# Minibinder substitutions against an actinomycete single-stranded DNA-binding protein

Target sequence: MAAGETTITVVGNLTADPELRFTPSGAAVANFTVASTPRIFDRQSGEWRDGEALFLRCNIWRQAAENVAESLTRGMRVIVSGRLRQRSFETREGEKRTVIELEVDEIGPSLRYATAKVNKVSRGSGSGGFGSSAPAAPADDPWGSAPPAGSAGYSDEPPF

Starting binder sequence: GYSISLEDPGRLMTFLRLVEFFSLDELREVLRIGRKIPWLEEMGAEFMRVARRAGRRKGVPVSEQEGFRMLAHFFEVYDELEEYVRRNQ

Here is the predicted structure of the unmutated complex.
């Protein structure tokens, strides 16, 4: 982990089912967005008030990506921890866009309002393909563009 | 297994506010938005369009900030809203 990286924890709900993709080298990545509306206790009124809504794009890699895609669905409340990254790209119209994303280190369902049953991933069933070098920098950006079915716009290498 | 309950007063109030604000048809509309479009910007724009239409219908303007808050709340009680719409066809 590089010096000066911003690590955060966010609690919120998935806005869509995670989107699982595989790079040409076979590395798995899952994309999803977490919506968070913090509640702030107002001591003067004795009531809880809504804070600013946060919508955070998240990426998770390798076996955890497959686990996320199999386990989590739209609307589920999750706790996610990772490293904030700012990324810039150009749209097909030539417009420069900048996005803030979370490179996820840990994620799980929140049990504040729900129960869950956890299945252990079998050893060896997810092995293979992980030693290949990644392709060049991403050719496409999923933020603000319409990705084609099946093909990922992501780099073939994990961000770390 | 994942299951959710509305017994929490905060979640119940969130649910009630949304079903009071949006008509049943508007709830059906917003529930469909995220099914085919995973990009947050496009989903947010479509949700905002519906939320502002509902606000005009009720005489309550919806700011961008309020609309995003509604969107986050929508996903907070998503399963309950989906069931509500299903039962009130």
């Amino acid at each position: 982990m590089a010096a000066g990286e911003t690590t955060i924890t966010v609690v919120g709900n998935l806005t869509a089912d995670p989107e699982l993709r595989f790079t040409p080298s076979g590395a798995a990545v899952a994309n999803f967005t977490v919506a968070s509306t913090p509640r702030i206790f107002d001591r003067q009124s004795g009531e809880w008030r809504d804070g600013e809504a946060l919508f955070l794009r998240c990426n998770i890699w390798r076996q955890a990506a497959e686990n996320v895609a199999e386990s989590l669905t739209r609307g589920m409340r999750v706790i996610v921890s990772g490293r904030l990254r700012q990324r810039s790209f150009e749209t097909r119209e030539g417009e420069k866009r900048t996005v803030i994303e979370l490179e996820v280190d840990e994620i799980g369902p929140s049990l504040r309002y729900a129960t869950a049953k956890v299945n252990k991933v079998s050893r060896g069933s997810g092995s293979g393909g992980f030693g290949s070098s990644a392709p060049a920098a991403p050719a496409d950006d999923p933020w603000g563009s319409a990705p084609p079915a099946g093909s990922a716009g992501y780099s073939d290498e994990p961000p770390f | 297994g994942y299951s959710i309950s509305l017994e929490d007063p905060g979640r119940l109030m969130t649910f009630l506010r949304l079903v009071e604000f949006f008509s049943l048809d508007e709830l059906r509309e917003v529930l469909r938005i995220g099914r085919k479009i995973p990009w947050l910007e496009e989903m947010g724009a479509e949700f905002m369009r519906v939320a502002r239409r509902a606000g005009r219908r009720k005489g309550v303007p919806v700011s961008e900030q309020e609309g995003f808050r509604m969107l986050a709340h929508f996903f907070e009680v998503y399963d309950e809203l989906e069931e509500y719409v299903r039962r009130n066809q």

The target is a single-stranded DNA-binding protein from Actinomycetes, and the site spans strands and neighbouring loops. Helices 3 and 4 of the 89-residue binder lay hydrophobic side chains over target Phe55 and Thr15, with polar contacts to target Arg39, Asp50, Glu52 and Arg74. The binder's N-terminal region lies near target Tyr113.

All structures and binding effects described here are computed predictions, and none is measured. Each trial is compared with the parent, the best design up to that point.

## Trial 1: p.Leu40Phe + p.Glu41His

This pair is predicted to impair binding, and the parent stays. In helix 3, binder Leu40 rests against target Phe55, while binder Glu41 only grazes target Arg97. The variant cannot be placed reliably, so its contacts are unknown. A phenyl ring may be too bulky at position 40, but the histidine could also be responsible.

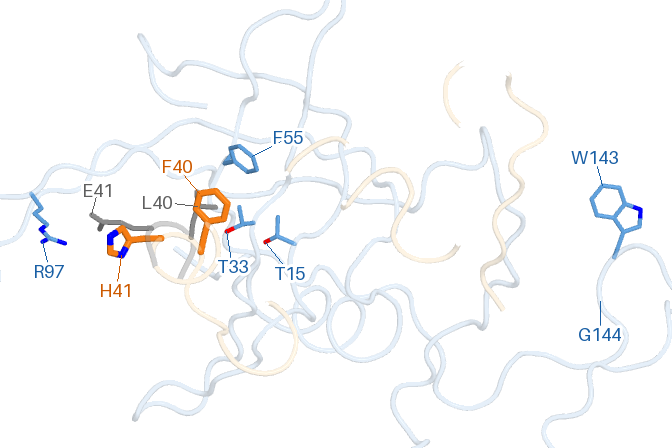
Binder p.Leu40Phe + p.Glu41His, with old side chains gray, new ones orange, and target residues including Thr15, Thr33, Phe55 and Arg97 blue. Each close-up shows one of several predicted models, with close polar atoms joined by dashes; the text goes by what most predictions agree on, which may be fewer bonds.

## Trial 2: p.Tyr2Ile + p.Arg69Tyr

Predicted binding weakens, and neither substitution is kept. Binder Tyr2, in the N-terminal loop, lies against target Met76, Pro109 and Ala114 and hydrogen-bonds to the backbone of target Arg77. Binder Arg69, in helix 4, makes only marginal contact. No dependable complex emerges for the variant. Losing the tyrosine's ring and hydroxyl is one plausible cost.

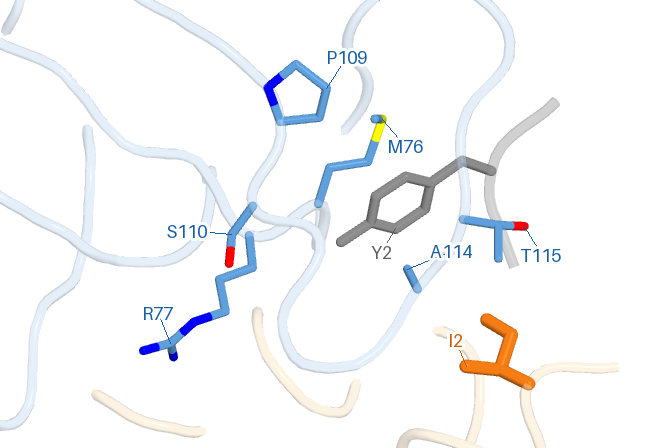
Binder p.Tyr2Ile, overlaid on the parent's pose, with target Met76, Arg77, Pro109 and Ala114.

## Trial 3: p.Tyr2Phe + p.Arg11Lys

These substitutions are predicted to impair binding and are dropped. Phenylalanine keeps the ring at binder position 2 but has no hydroxyl to offer target Arg77. Lysine removes the flat guanidinium of binder Arg11, a helix 1 residue that leans on target Tyr113. Either loss could matter, and the variant's placement is too uncertain to tell.

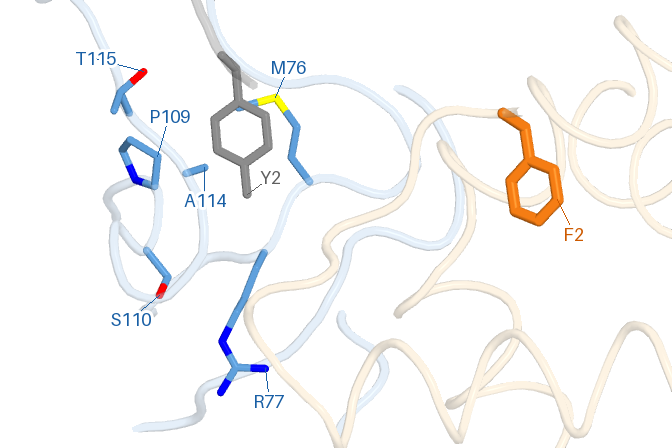
Binder p.Tyr2Phe, overlaid on the parent's pose, with target Met76, Arg77, Pro109 and Ala114.

## Trial 4: p.Leu71Gly + p.Phe75Trp

The prediction is for poorer binding, so the parent stands. In helix 4, binder Leu71 contacts target Phe55, and binder Phe75 contacts target Thr15 and Arg74. The variant has no trustworthy bound arrangement. Glycine removes a hydrophobic side chain and may loosen the helix, while tryptophan may crowd its surroundings.

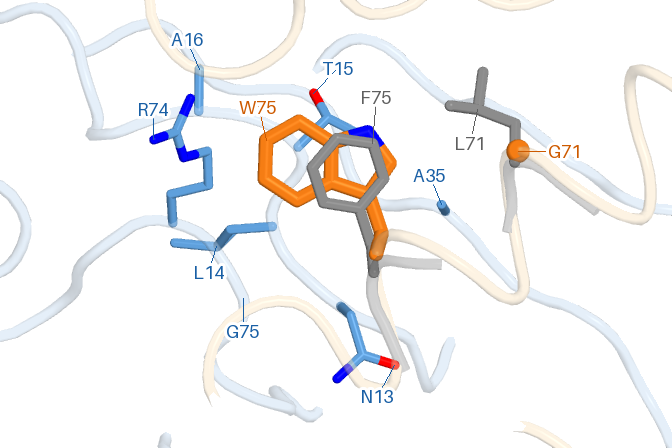
Binder p.Leu71Gly + p.Phe75Trp, superposed on the parent's pose, with target Asn13, Thr15, Ala35 and Arg74.

## Trial 5: p.Leu16Arg + p.His73Gln

Predicted binding is essentially unchanged, and the parent is retained. Binder position 16 has no stable target contact as either residue. Binder Gln73 preserves the histidine's hydrogen bond to target Asp50 but gives up its packing against target Thr37, while binder Leu40 gains contact with target Thr15. The preserved bond may explain the tolerance.

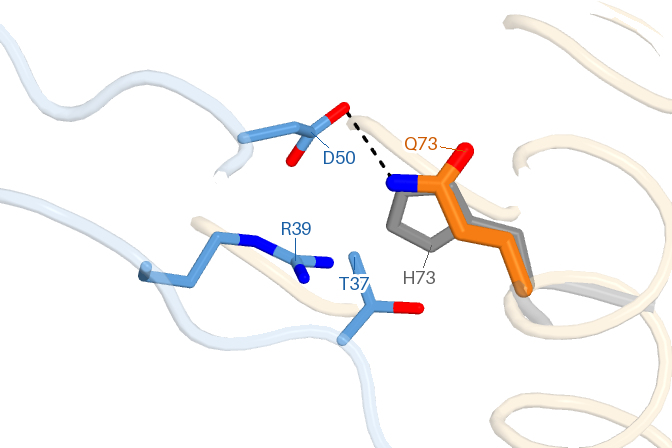
Binder p.His73Gln with target Thr37, Arg39 and Asp50.

## Trial 6: p.Ala72Leu + p.Glu76Lys

This combination is predicted to impair binding and is set aside. Binder Ala72 lightly brushes target Ala35, Thr37, Ala53 and Phe55, and binder Glu76 forms a salt bridge with target Arg39. With no reliable structure of the variant complex, the reasons are inferred: leucine may not fit, and lysine would put a positive charge near the arginine.

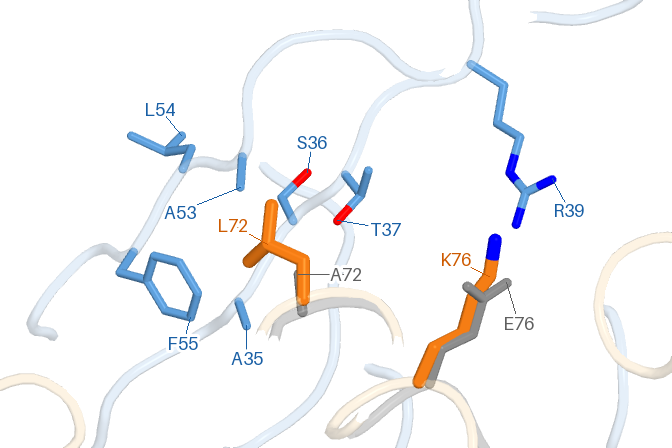
Binder p.Ala72Leu + p.Glu76Lys, overlaid on the parent's pose, with target Ala35, Thr37, Arg39, Ala53 and Phe55.

## Trial 7: p.Gly1Val + p.Ser3Phe

Binding is expected to suffer, and the starting design remains the parent. Binder Gly1 skims target residues 115 to 117, and binder Ser3 hydrogen-bonds to target Thr115. Both replacements add hydrophobic bulk, and phenylalanine lacks the serine hydroxyl. That may disturb the terminal loop, though the variant's contacts are unresolved.

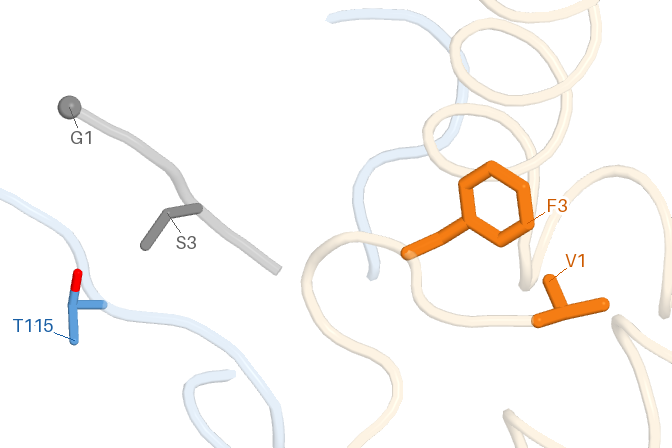
Binder p.Gly1Val + p.Ser3Phe, superposed on the parent's pose, with target Thr115.

## Trial 8: p.Trp39Asp + p.Leu40Ile

This pair is predicted to improve binding greatly, and the variant becomes the parent. Binder Trp39, in the loop before helix 3, has no lasting target contact, whereas Asp39 forms a salt bridge with target Arg57. Binder Ile40 keeps the contact with target Phe55 and adds target Thr15 and Thr33. Binder Tyr78 loses contact with target Gly75. A complementary charge beside broader packing probably explains the gain, although the shares cannot be separated.

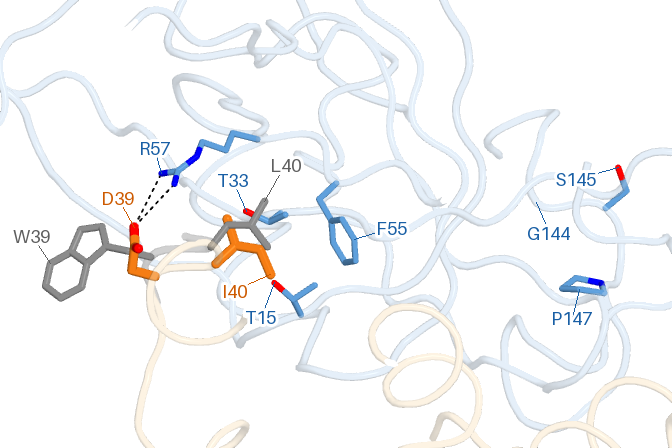
Binder p.Trp39Asp + p.Leu40Ile with target Thr15, Thr33, Phe55 and Arg57.

## Trial 9: p.Ile40Leu + p.Glu76Met

Predicted binding falls sharply, so the parent is kept. Binder Leu40 meets target Thr15, Thr33 and Phe55, as isoleucine does. Binder Glu76 only grazes target Asn13 in this parent, and methionine adds a faint contact with target Thr37. Elsewhere, binder Tyr2 loses target Met76, Arg77 and Pro109, while binder Arg35 and His73 gain packing. The contacts at the substituted positions do not explain so large a drop.

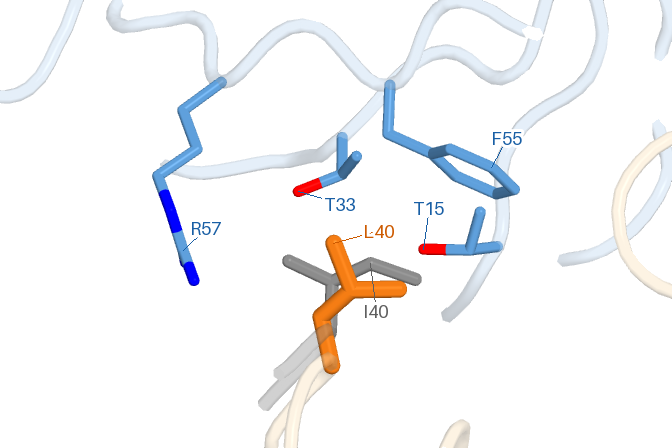
Binder p.Ile40Leu with target Thr15, Thr33, Phe55 and Arg57.

## Trial 10: p.Gly44Met + p.Gln65Ser

Together these are predicted to improve binding, and both are carried forward. Binder Met44 reaches from helix 3 to target Phe55, where glycine offers no stable contact. Binder Ser65 keeps the glutamine's hydrogen bond to target Glu52 without its packing. Binder Arg69 gains a salt bridge to that glutamate and binder Ile40 gains contact with target Arg57, while a backbone hydrogen bond between binder Ser5 and target Tyr113 disappears. Fuller burial of the phenyl ring and the new charge pair may both contribute.

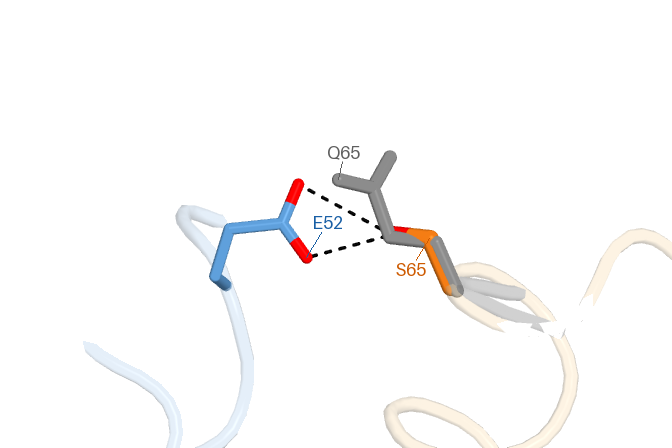
Binder p.Gln65Ser with target Glu52.

## Trial 11: p.Arg11Leu + p.Tyr78Glu

The pair is predicted to impair binding severely and is discarded. In the parent, binder Arg11 lies against target Tyr113, and binder Tyr78 hydrogen-bonds to target Arg74 while resting on it and target Gly75. The variant yields no credible placement. Glutamate could in principle pair with the target arginine, but any such attraction apparently fails to offset the loss of the original side chains.

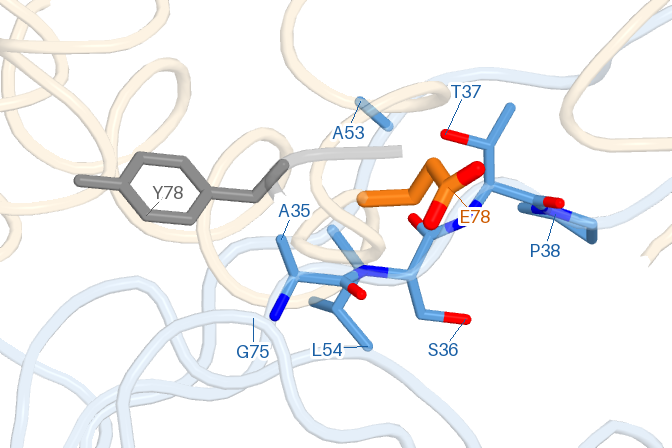
Binder p.Tyr78Glu, overlaid on the parent's pose, with target Ala35, Thr37, Phe55 and Gly75.

## Trial 12: p.Ile40Val + p.Glu76Thr

Weaker binding is predicted, leaving the parent in place. Binder Val40 retains target Thr33, Phe55 and Arg57 but loses target Thr15. Binder Thr76, like glutamate, scarcely reaches target Asn13. Binder Phe68 loses target Phe55, binder Arg35 approaches the like-charged target Arg74, and binder Phe75 gains target Asn13. Thinner hydrophobic packing is a reasonable explanation, but the threonine may share the blame.

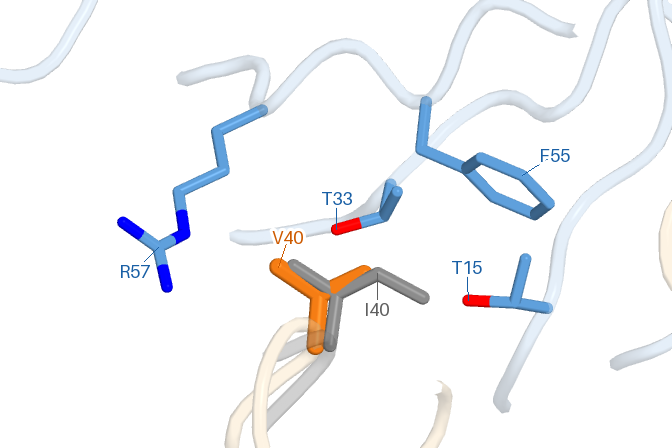
Binder p.Ile40Val with target Thr15, Thr33, Phe55 and Arg57.

## Trial 13: p.Met43Phe + p.Glu76Ile

These substitutions are predicted to impair binding greatly, and neither is kept. Binder Met43 contacts target Thr15, whereas Phe43 makes no consistent contact. Binder position 76 stays marginal, now brushing target Thr37 as well as Asn13. Binder Ile40, Ser65 and Phe68 lose their interactions with target Arg57, Glu52 and Phe55, respectively. Such scattered losses suggest that the helices sit differently, perhaps because a rigid ring replaces flexible methionine.

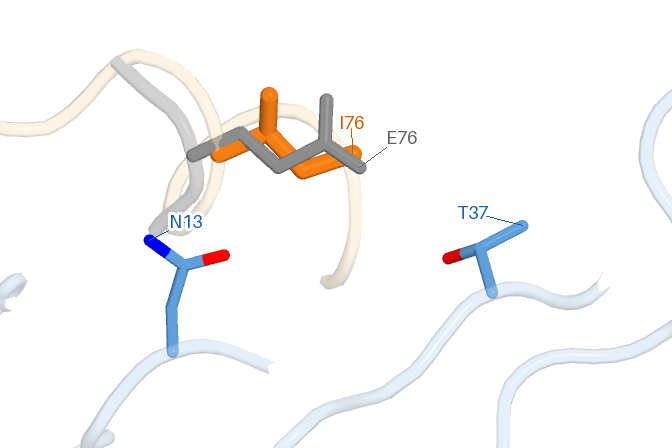
Binder p.Glu76Ile with target Asn13 and Thr37.

## Trial 14: p.Ile4Tyr + p.Gly34Ser

Predicted binding improves, making this variant the parent. Binder position 4 has no persistent target contact before or after. Binder Ser34, in helix 2, keeps the glycine's backbone hydrogen bond to target Arg74, while binder Tyr78 loses its hydrogen bond to that arginine. The contacts do not account for the gain, which might arise within the binder's own fold.

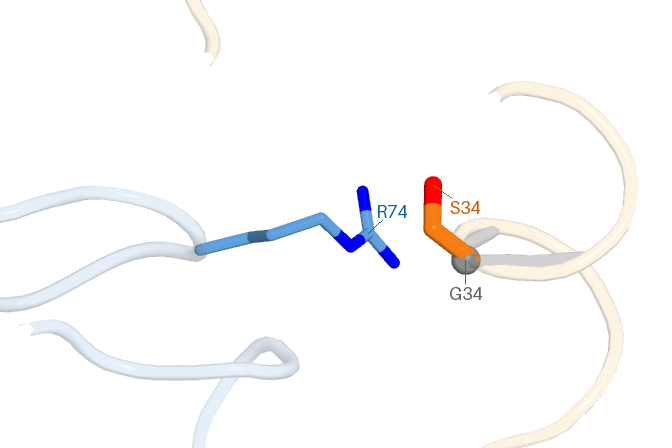
Binder p.Gly34Ser with target Arg74.

## Trial 15: p.Phe68Tyr + p.Phe75Gln

This pair is predicted to impair binding and is not adopted. Binder Tyr68 contacts target Phe55, as phenylalanine does. Binder Gln75 keeps target Thr15 but loses target Arg74, and binder Tyr2 gains target Met76, Pro109 and Ala116. An aromatic face probably suits the target arginine better than an amide does, though a cost from the added hydroxyl at position 68 is also possible.

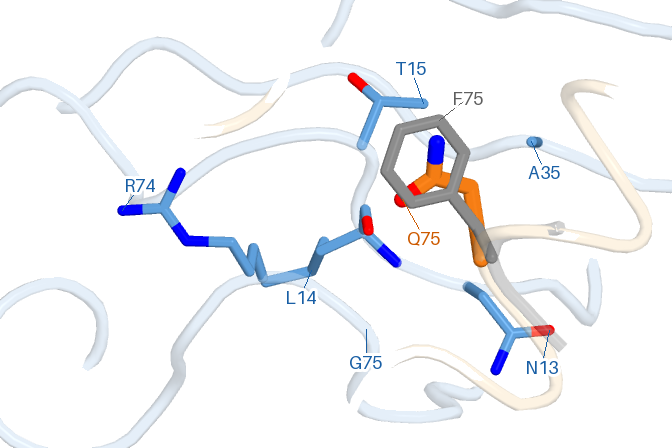
Binder p.Phe75Gln with target Asn13, Thr15, Ala35 and Arg74.

## Trial 16: p.Ser34Trp + p.Arg35Trp

Modelled binding declines, and the parent stays. Binder Trp34 trades the backbone hydrogen bond to target Arg74 for a bond to the backbone of target Thr15, and lies against target Thr15, Arg74 and Gly75. Binder Trp35 turns a glancing contact with target Arg74 into packing. However, binder Met43 loses target Thr15, and binder Phe75 and Tyr78 lose target Arg74, with Phe75 gaining target Asn13 and Ala35. The tryptophans appear to displace useful contacts.

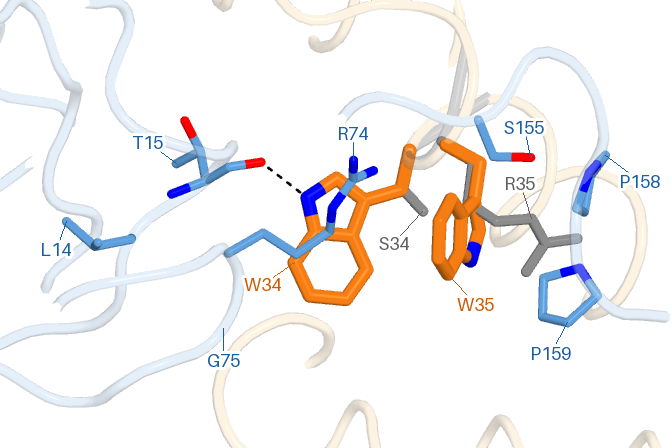
Binder p.Ser34Trp + p.Arg35Trp, with the parent overlaid on the variant's pose, beside target Leu14, Thr15, Arg74 and Gly75.

## Trial 17: p.Arg35Tyr + p.Arg69Ile

The predicted effect on binding is neutral, so the parent is retained. Binder Tyr35 settles against target Arg74, which the original arginine hardly reaches. Binder Ile69 keeps target Asp50 but loses target Thr37 and the salt bridge to target Glu52. Binder Thr14 and Tyr78 gain hydrogen bonds to target Arg39 and Arg74, respectively, while binder Ser34 loses its backbone bond. Gains and losses may roughly cancel.

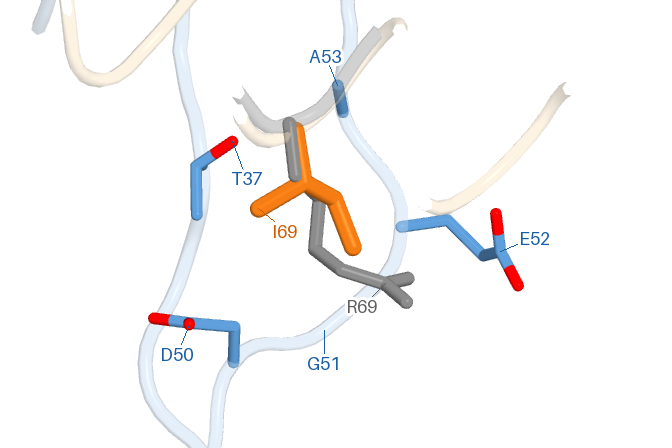
Binder p.Arg69Ile with target Thr37, Asp50 and Glu52.

## Best design: p.Ile4Tyr + p.Gly34Ser + p.Trp39Asp + p.Leu40Ile + p.Gly44Met + p.Gln65Ser

The trial 14 variant, which includes the substitutions from trials 8 and 10, ranks highest. It is predicted to bind far better than the starting design, and its interface is modelled with confidence.

Final binder sequence: GYSYSLEDPGRLMTFLRLVEFFSLDELREVLRISRKIPDIEEMMAEFMRVARRAGRRKGVPVSESEGFRMLAHFFEVYDELEEYVRRNQ

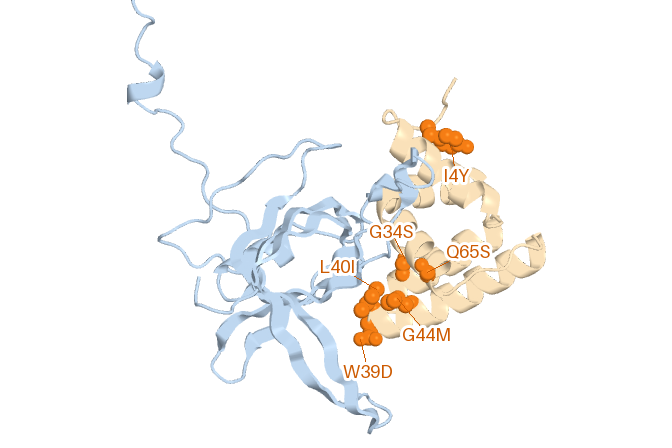
The whole final complex, with the target pale blue, the binder pale orange, and side chains that differ from the start as orange spheres.

## What this target wants from a binder

The predictions favor close hydrophobic cover over target Phe55 and Thr15. Binder Ile40, Met44, Phe68 and Leu71 gather around the phenylalanine, while binder Ile40, Met43 and Phe75 meet the threonine. Binder Phe75 and Tyr78 supply aromatic packing against target Arg74, and binder Asp8 and Arg11 lie against target Tyr113.

Around that patch, the favored design matches charges, pairing binder Asp39 with target Arg57, binder Glu41 with target Arg97, and binder Arg69 with target Glu52, although the last pairing appears replaceable. Hydrogen-bonding side chains at binder positions 65 and 73 suit target Glu52 and Asp50, and a small residue at binder position 34 allows a backbone bond to target Arg74.

The predictions disfavor variants with aromatic residues at binder positions 40 or 43, tryptophans at both 34 and 35, or replacements of binder Tyr2, Arg11, Phe75 or Tyr78. Every variant replacing binder Glu76 also ranks lower, even when that residue has little target contact. Because all substitutions are tested in pairs, these preferences for individual positions remain inferences.